The target was a nucleotidyltransferase family protein from an unclassified Oleiphilus, possibly a single domain of it.

Target sequence: MPVRPTFKGQPFGLSPDYVQVIAGIVYAVPSVEKAVIFGSRVKGNFHKGSDVDIALYGDLDYSTVSHIQYQLNEETKIPLFFDVVAYSLLENDALKEHIDRVGQLVPGQNS

Starting nanobody, numbered sequentially along the chain: DVQLQASGGGSVQAGGSLRLSCVASQNISGFDFLGWYRQVPGSQRERVALIYKDLADYAGSVEGRFTISRDNAKNSIYLQMNNLKPEDSAVYYCRASDDDAYWGQGTQVTVSS

Predicted structure:
């Protein structure tokens, strides 16, 4: 199964605790309009140690994205590598289309 | 299973060029994402360049100076680095991913002023 919106009721293959921590960090930043996970975690055939690829939507600058990534990688107890991109800063249209197609919302944010 | 070996690092004067290579132990034609990352001690690992669907994307700090490429026949990923600056000094890691991500062990780049 190459791509799935949710996998057996556990989106991204991440514990609910991890998802809550991720949401708390990314949505604490007002300019983040939404965050999605993409990459292997939405394909349904990842493993427990797989990286977490996150795309942030909104009017974000590089320093804000870098700080969010730092918090995810260095200021949690989640033993995973987080690779964070700002959708609006990407120039790769194929990647933007991919994120739009497969990205799965990180839940828990009120707009 | 898939192993990546990065090489080509070294010391160079500012303004110089280096070409990093990353050789995979297996066929890389099926990987969705290929990339180069770098890390300075005390800082996080940051993405420098990526390829998705044969299109490249670059960090703003390296745009116009670095070029990522792939050679499927040689199972290799390259980073051509031109007009190097002291702030480009770091350990550079290659990454390839499909269902999972695989990382090279890093190659040191040192740019002297």
């Amino acid at each position: 199964m190459p791509v799935r919106p949710t996998f057996k009721g556990q989106p991204f293959g991440l514990s609910p605790d991890y998802v809550q921590v991720i949401a708390g960090i990314v949505y604490a930043v007002p300019s983040v309009e939404k965050a999605v996970i993409f990459g292997s975690r939405v394909k349904g055939n990842f493993h427990k140690g797989s990286d977490v690829d996150i795309a942030l939507y909104g009017d974000l600058d590089y320093s804000t994205v870098s700080h969010i990534q730092y918090q995810l990688n260095e200021e949690t107890k989640i033993p995973l590598f987080f690779d964070v991109v700002a959708y609006s800063l990407l120039e790769n249209d194929a990647l933007k289309e991919h994120i739009d197609r497969v990205g799965q919302l990180v839940p828990g944010q009120n707009s | 299973d898939v192993q990546l070996q990065a090489s080509g690092g070294g010391s160079v004067q500012a303004g110089g060029s280096l070409r990093l290579s990353c050789v995979a132990s297996q066929n890389i034609s099926g990987f969705d994402f290929l990339g180069w990352y770098r890390q300075v001690p005390g800082s996080q690992r940051e993405r420098v360049a990526l390829i998705y669907k044969d299109l490249a994307d670059y960090a703003g700090s390296v745009e116009g100076r670095f070029t990522i490429s792939r050679d499927n026949a040689k199972n290799s990923i390259y980073l051509q680095m031109n007009n190097l600056k002291p702030e480009d000094s770091a350990v550079y890691y290659c990454r390839a991913s499909d269902d999972d991500a695989y990382w090279g062990q890093g190659t040191q780049v040192t740019v002297s002023s």

Every structure and binding outcome here came from computation, not from measurement.

## Mutant 1: positions 56 and 57

Given Ala56→Gln and Asp57→Ser in CDR2, the model expected much weaker binding than for the starting nanobody, which remained the working design. Ala56 had only grazed the target's Asn92, but Asp57 had rested against the target's Leu90 and Asn92 and hydrogen-bonded to the backbone of Glu91 and Asn92. The mutant could not be placed reliably. Serine may have been too short to reach that loop, though Gln56 could also have been responsible.

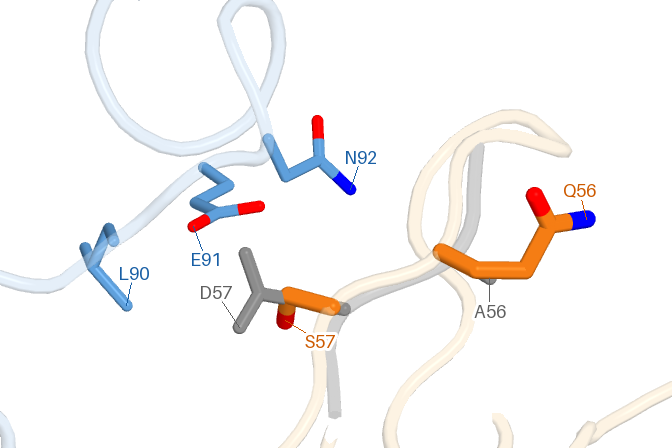
Asp57→Ser and Ala56→Gln beside Leu90, Glu91 and Asn92, with old side chains in gray, new ones in orange and target residues in blue. These views use one predicted model apiece and draw its polar contacts as dashes; the text goes by what most predictions agree on, which may be fewer bonds.

## Mutant 2: positions 32 and 52

Asp32→Ser in CDR1 with Tyr52→Gln in CDR2 was flagged for a large fall in predicted affinity. Asp32 had formed a salt bridge with the target's Lys43. Tyr52 had lain against a helical patch of the target (Ala94, Leu95 and His98) and hydrogen-bonded to His98. A charge and an aromatic ring disappeared together, and no dependable pose emerged to show which mattered more.

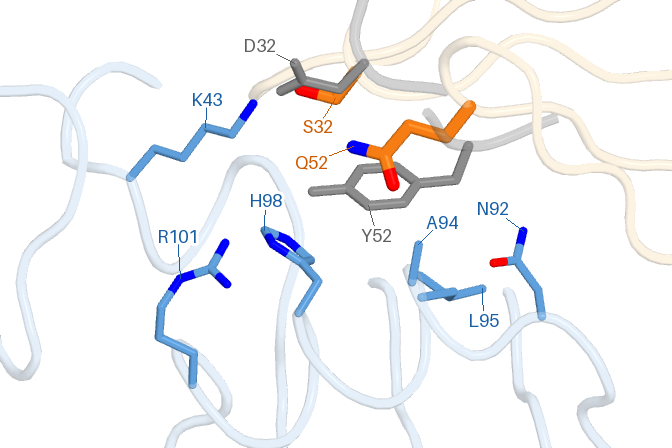
Tyr52→Gln and Asp32→Ser, laid onto the earlier pose, near the target's Lys43, Ala94, Leu95 and His98.

## Mutant 3: positions 99 and 100

For Asp99→Ala and Asp100→Met in CDR3, predicted binding held steady, and neither was kept. Asp99 had hydrogen-bonded to the target's Asn45, and Asp100 to its His47 and Ser50. Alanine merely brushed that region, while methionine settled against His47. Those hydrogen bonds therefore seemed dispensable, or else the new packing made up for them.

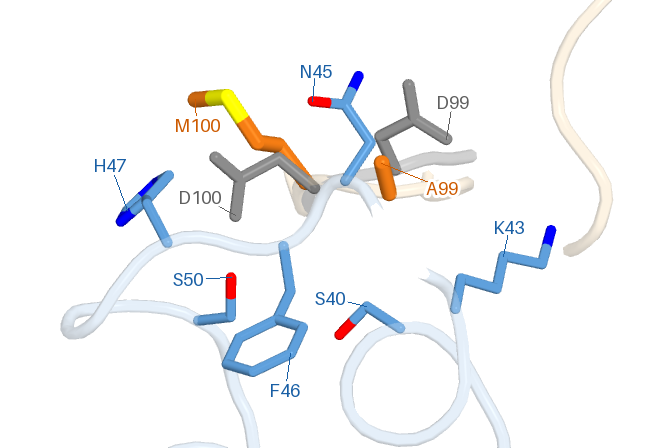
Asp99→Ala and Asp100→Met with the target's Asn45, Phe46, His47 and Ser50.

## Mutant 4: positions 57 and 95

The mutant carrying Asp57→Gly and, in CDR3, Arg95→Asn looked like a far worse binder than the working design in the prediction. Arg95 had formed salt bridges with three target aspartates, Asp51, Asp53 and Asp83. Short, neutral asparagine is a poor match for such an acidic cluster, and glycine has no side chain to replace the hydrogen bonds of Asp57. Either loss could explain why the model found no convincing pose.

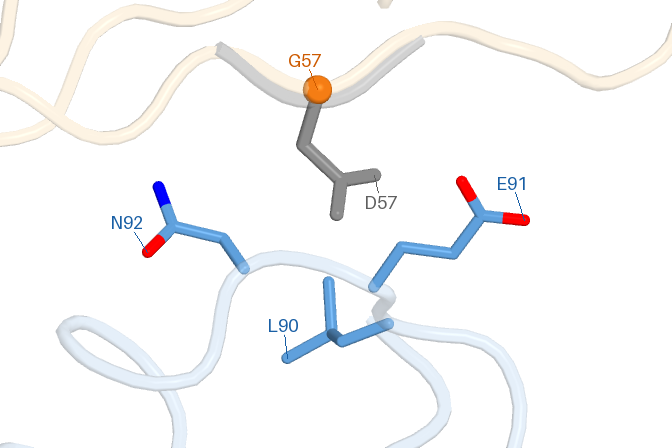
Asp57→Gly, laid onto the earlier pose, beside the target's Leu90, Glu91 and Asn92.

## Mutant 5: positions 52 and 57

Tyr52→Val with Asp57→Tyr was computed to be strongly affinity-lowering, and its placement on the target was uncertain. Valine probably covered less of the target's Ala94, Leu95 and His98 than the ring had. Meanwhile, a bulky tyrosine replaced the small carboxylate that had bonded to the backbone of the neighboring target loop. The two effects could not be separated.

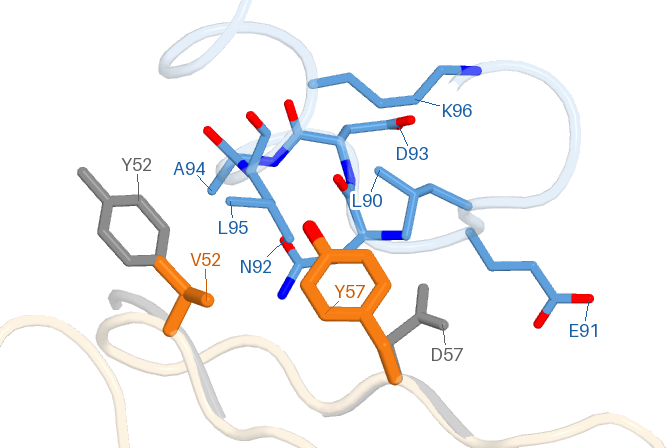
Tyr52→Val and Asp57→Tyr, laid onto the earlier pose, along the target's stretch from Leu90 to Lys96.

## Mutant 6: position 32

With Asp32→Asn alone, the model expected diminished binding. Asparagine is nearly the same shape as aspartate but has no charge, so it cannot form the salt bridge with the target's Lys43. No trustworthy pose was found, but so small a change suggested that the negative charge itself was useful here.

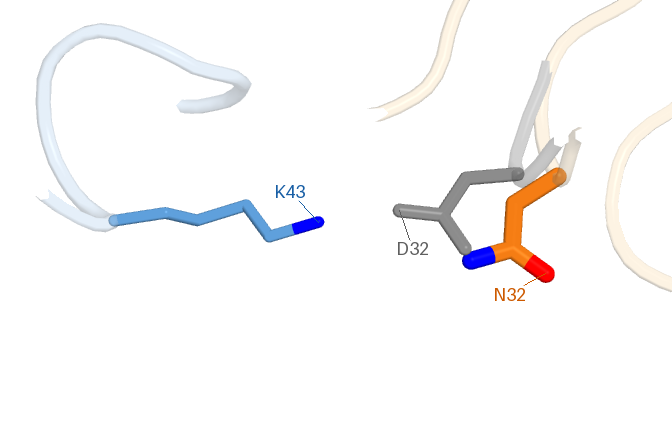
Asp32→Asn next to the target's Lys43.

## Mutant 7: position 55

Leu55→Phe in CDR2 sent predicted affinity sharply down. Leu55 had leaned on the target's Asn92 and hydrogen-bonded to it through its own backbone. A large, wholly nonpolar ring may have fitted badly beside that polar residue, although the mutant's pose was too uncertain to confirm it.

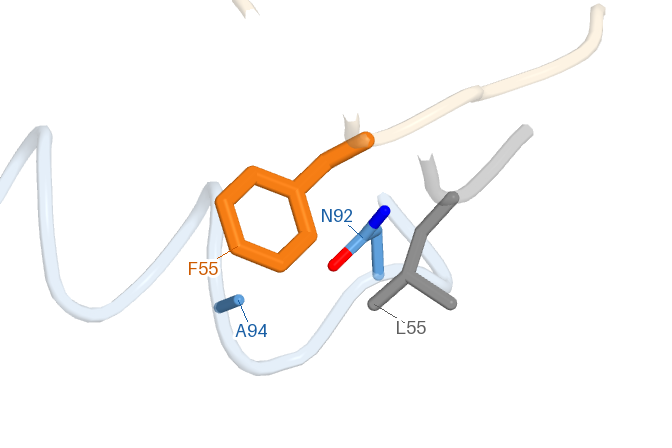
Leu55→Phe near the target's Asn92 and Ala94.

## Mutant 8: position 52

For Tyr52→Phe, computed binding stayed level, and the working design kept its tyrosine. Removing the hydroxyl cost the hydrogen bond to the target's His98, but the ring still covered Ala94, Leu95 and His98, and a backbone hydrogen bond to the target's Asn92 appeared. The ring seemed to be the valuable part of this residue.

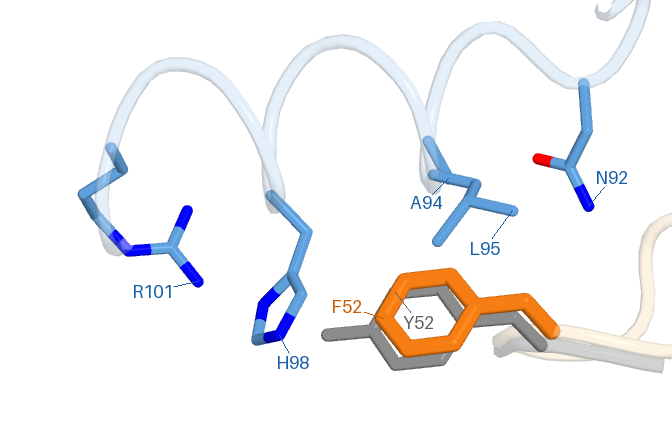
Tyr52→Phe with the target's Asn92, Ala94, Leu95 and His98.

## Mutant 9: position 57

The Asp57→Glu mutant looked neither better nor worse than the working design in the model, and was not adopted. Glutamate preserved both hydrogen bonds to the target backbone at Glu91 and Asn92, and lay against Leu90 and Glu91 instead of Leu90 and Asn92. Elsewhere, the nanobody's Gln44 lost a hydrogen bond to the target's Ser66 and gained contact with its Glu74. Apparently a carboxylate of either length could serve this loop.

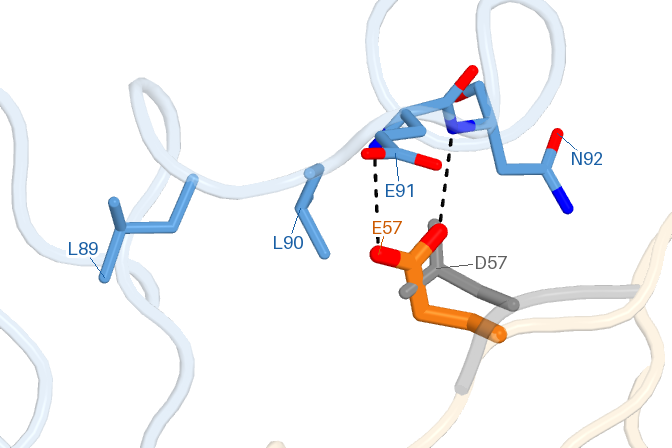
Asp57→Glu beside the target's Leu89, Leu90, Glu91 and Asn92.

## Mutant 10: positions 52 and 56

Tyr52→His with Ala56→Arg was predicted to lower affinity greatly, and the complex could not be modelled with confidence. Histidine offered a smaller, more polar ring to the patch around the target's Leu95. Arginine put a long, charged side chain where alanine had made only glancing contact with the target's Asn92. Either might have disturbed CDR2.

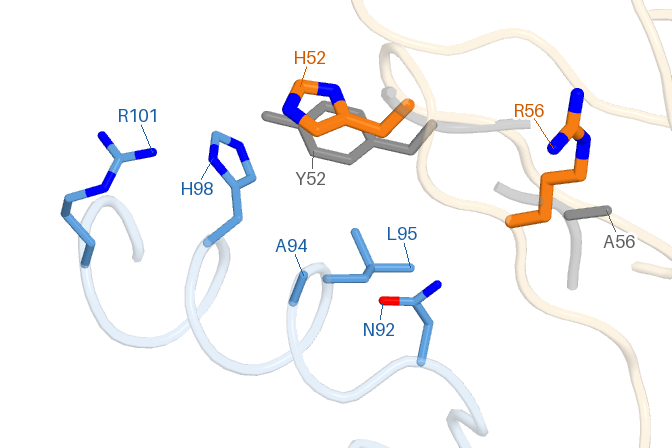
Tyr52→His and Ala56→Arg near the target's Asn92, Ala94, Leu95 and His98.

## Mutant 11: positions 52 and 95

Given Tyr52→His and Arg95→Asn, the model expected greatly reduced binding. This pair altered both the ring on the target's helical patch and the positive charge facing its three aspartates, and it yielded no reliable pose. Each substitution had now appeared in two poorly performing mutants, but never alone, so neither could be blamed individually.

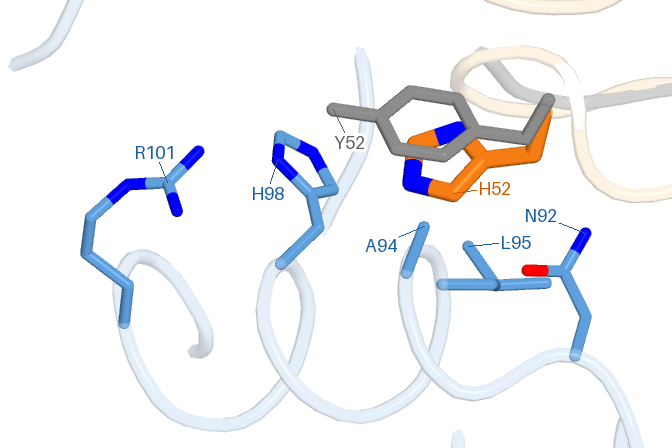
Tyr52→His, laid onto the earlier pose, with the target's Asn92, Ala94, Leu95 and His98.

## Mutant 12: positions 33 and 55

Phe33→Leu in CDR1 with Leu55→His left predicted affinity flat, and neither was carried forward. Phe33 had nestled against the target's Phe38 and Leu95, whereas leucine only skimmed Leu95. His55 retained both the backbone hydrogen bond and the packing with the target's Asn92. A ring could thus be accommodated at position 55, at least alongside Leu33, perhaps because histidine is smaller and more polar than phenylalanine.

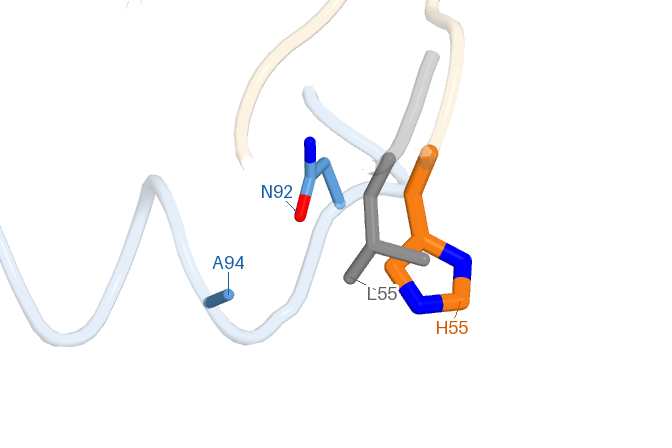
Leu55→His near the target's Asn92 and Ala94.

## Mutant 13: position 100

For Asp100→Phe, predicted binding was lower, with no well-defined pose. Phenylalanine cannot make aspartate's hydrogen bonds to the target's His47 and Ser50. Yet methionine had also given those up, alongside Ala99, without a net penalty. The likelier difficulty was fitting a rigid, bulky ring against this loop.

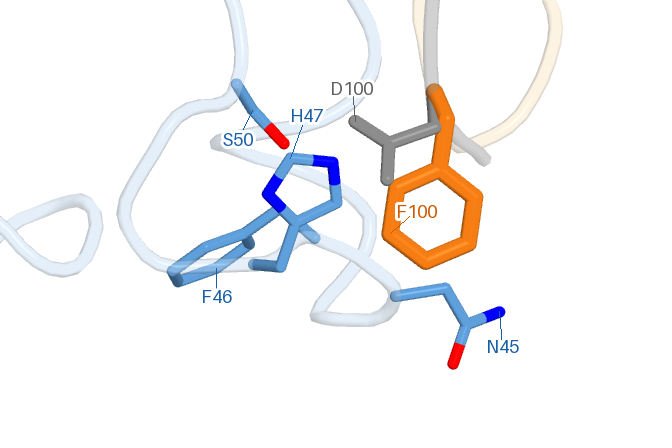
Asp100→Phe with the target's Asn45, Phe46, His47 and Ser50.

## Mutant 14: position 98

The Asp98→Tyr mutant, in CDR3, looked like a better binder in the prediction and became the working design. Before and after, this residue hydrogen-bonded to the target's Lys43 through its backbone, so the contacts did not explain the gain. Removing one of several neighboring negative charges may have suited the CDR3 loop, but that was only a guess.

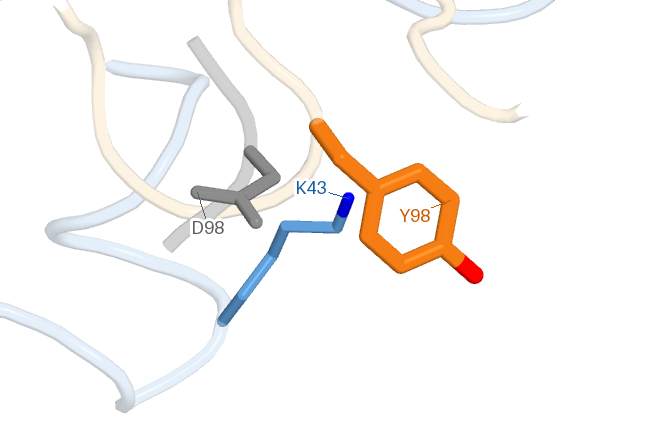
Asp98→Tyr next to the target's Lys43.

## Mutant 15: positions 56 and 98

Ala56→Ser with Tyr98→Asp was computed to be strongly affinity-lowering, so Ala56 and Tyr98 stayed. Ser56 grazed the target's Asn92 just as alanine had, and the backbone bond from position 98 to the target's Lys43 persisted. Undoing the previous gain presumably accounted for part of the drop. Serine may have added to it, though its contacts gave no reason why.

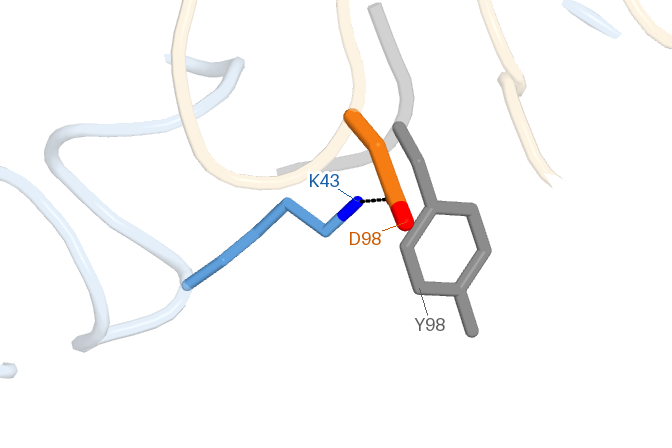
Tyr98→Asp next to the target's Lys43.

## Mutant 16: positions 55 and 99

With Leu55→Gly and Asp99→Glu, the model expected improved binding, and both entered the working design. Glycine gave up leucine's packing on the target's Asn92 but kept the backbone hydrogen bond. In the preceding working design, Asp99 had formed a salt bridge with the target's Lys43 and a hydrogen bond to its Asn45, whereas Glu99 simply rested against Asn45.

Elsewhere, the nanobody's Asp32 regained its salt bridge to Lys43 and Phe33 its contact with the target's Phe38. The nanobody's Leu50 and Asp57 lost packing against the target's Leu95 and Glu91, respectively. The gain may have come from this resettling, and neither substitution could be credited alone.

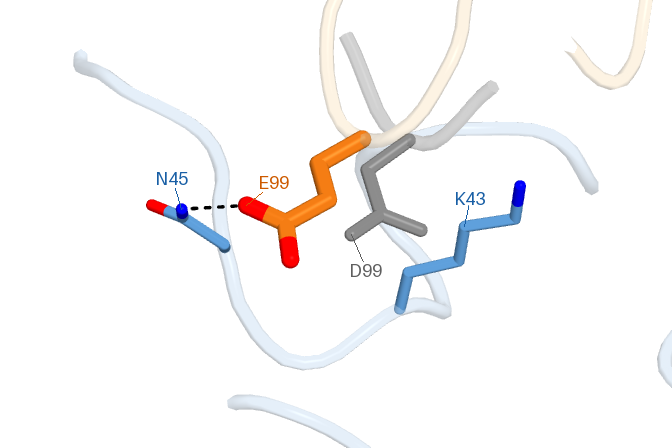
Asp99→Glu with the target's Lys43 and Asn45.

## Mutant 17: position 33

Phe33→Ile was flagged for a steep drop in predicted affinity and was discarded. The ring had lain against the target's Phe38 and Leu95, and with isoleucine no credible pose remained. Since leucine had been tolerated in an earlier background, loss of aromaticity was probably not the whole explanation. Isoleucine branches right next to the backbone, which may have distorted CDR1.

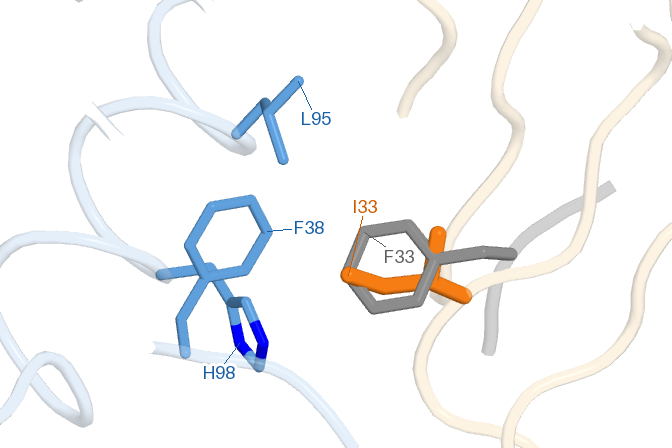
Phe33→Ile near the target's Phe38, Leu95 and His98.

## Mutant 18: position 52

For Tyr52→Phe in the current working design, predicted binding was higher, and the substitution was kept. The ring still covered the target's Ala94, Leu95 and His98, the backbone still bonded to its Asn92, and only the hydrogen bond to His98 vanished. A less polar ring may have suited this partly hydrophobic patch. The same change had been neutral in the starting nanobody, so any benefit seemed to depend on the intervening substitutions, in a way the contacts did not reveal.

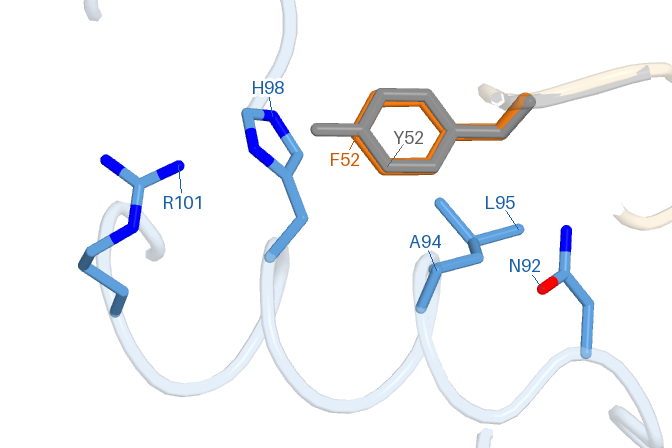
Tyr52→Phe with the target's Asn92, Ala94, Leu95 and His98.

## Mutant 19: position 99

The Glu99→Gln mutant was modelled as binding about as well as the working design, which kept its glutamate. Glutamine remained against the target's Asn45 and added a hydrogen bond to it. Neither that bond nor the lost charge made an evident difference, suggesting a permissive position.

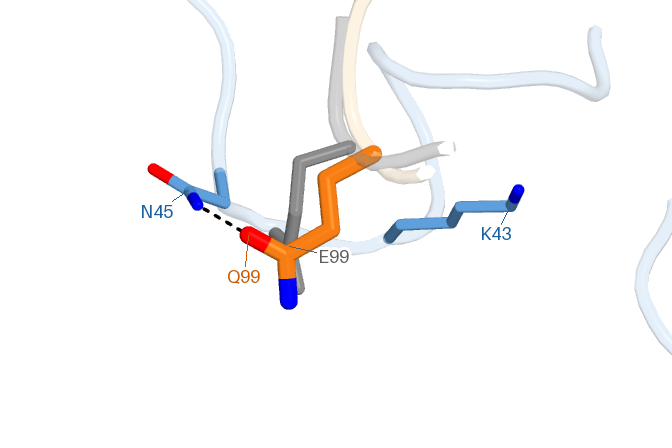
Glu99→Gln with the target's Lys43 and Asn45.

## The final design

Mutant 18 was the best overall, combining Tyr52→Phe, Leu55→Gly, Asp98→Tyr and Asp99→Glu. It was predicted to bind far better than the starting nanobody, with a confidently modelled interface.

Final sequence: DVQLQASGGGSVQAGGSLRLSCVASQNISGFDFLGWYRQVPGSQRERVALIFKDGADYAGSVEGRFTISRDNAKNSIYLQMNNLKPEDSAVYYCRASYEDAYWGQGTQVTVSS

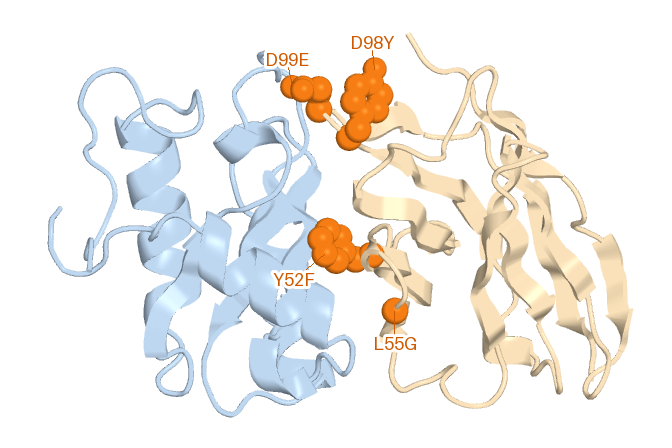
The whole final complex, with the target in pale blue, the nanobody in pale orange and side chains that differ from the start as orange spheres.

## What this target wants from a binder

The predictions favored an aromatic ring at nanobody position 52, ultimately phenylalanine, over the target's Ala94, Leu95 and His98, with Phe33 against the target's Phe38 and Leu95. They also favored complementary charges: Asp32 for the target's Lys43, and Arg95 for its Asp51, Asp53 and Asp83, although Arg95 was never changed alone. Aspartate or glutamate at 57 suited the target backbone at Glu91 and Asn92.

Positions 55 and 98 held the target through their backbones and did best as glycine (introduced with Glu99) and tyrosine. Position 99 accepted several side chains.

The framework supplied much of the remaining modelled interface, though it was never varied. Its Tyr37, Arg47 and Trp103 engaged the target around Asp51, Phe81 and Asp83, while its Gln44, Arg45 and Glu46 met the target helix running from Ser66 to Asn73.

Among single substitutions, the predictions disfavored asparagine at 32, isoleucine at 33, and phenylalanine at 55 or 100. On the weaker evidence of paired changes, they also argued against replacing Ala56 or Arg95, removing the carboxylate at 57, or putting glutamine, valine or histidine at 52.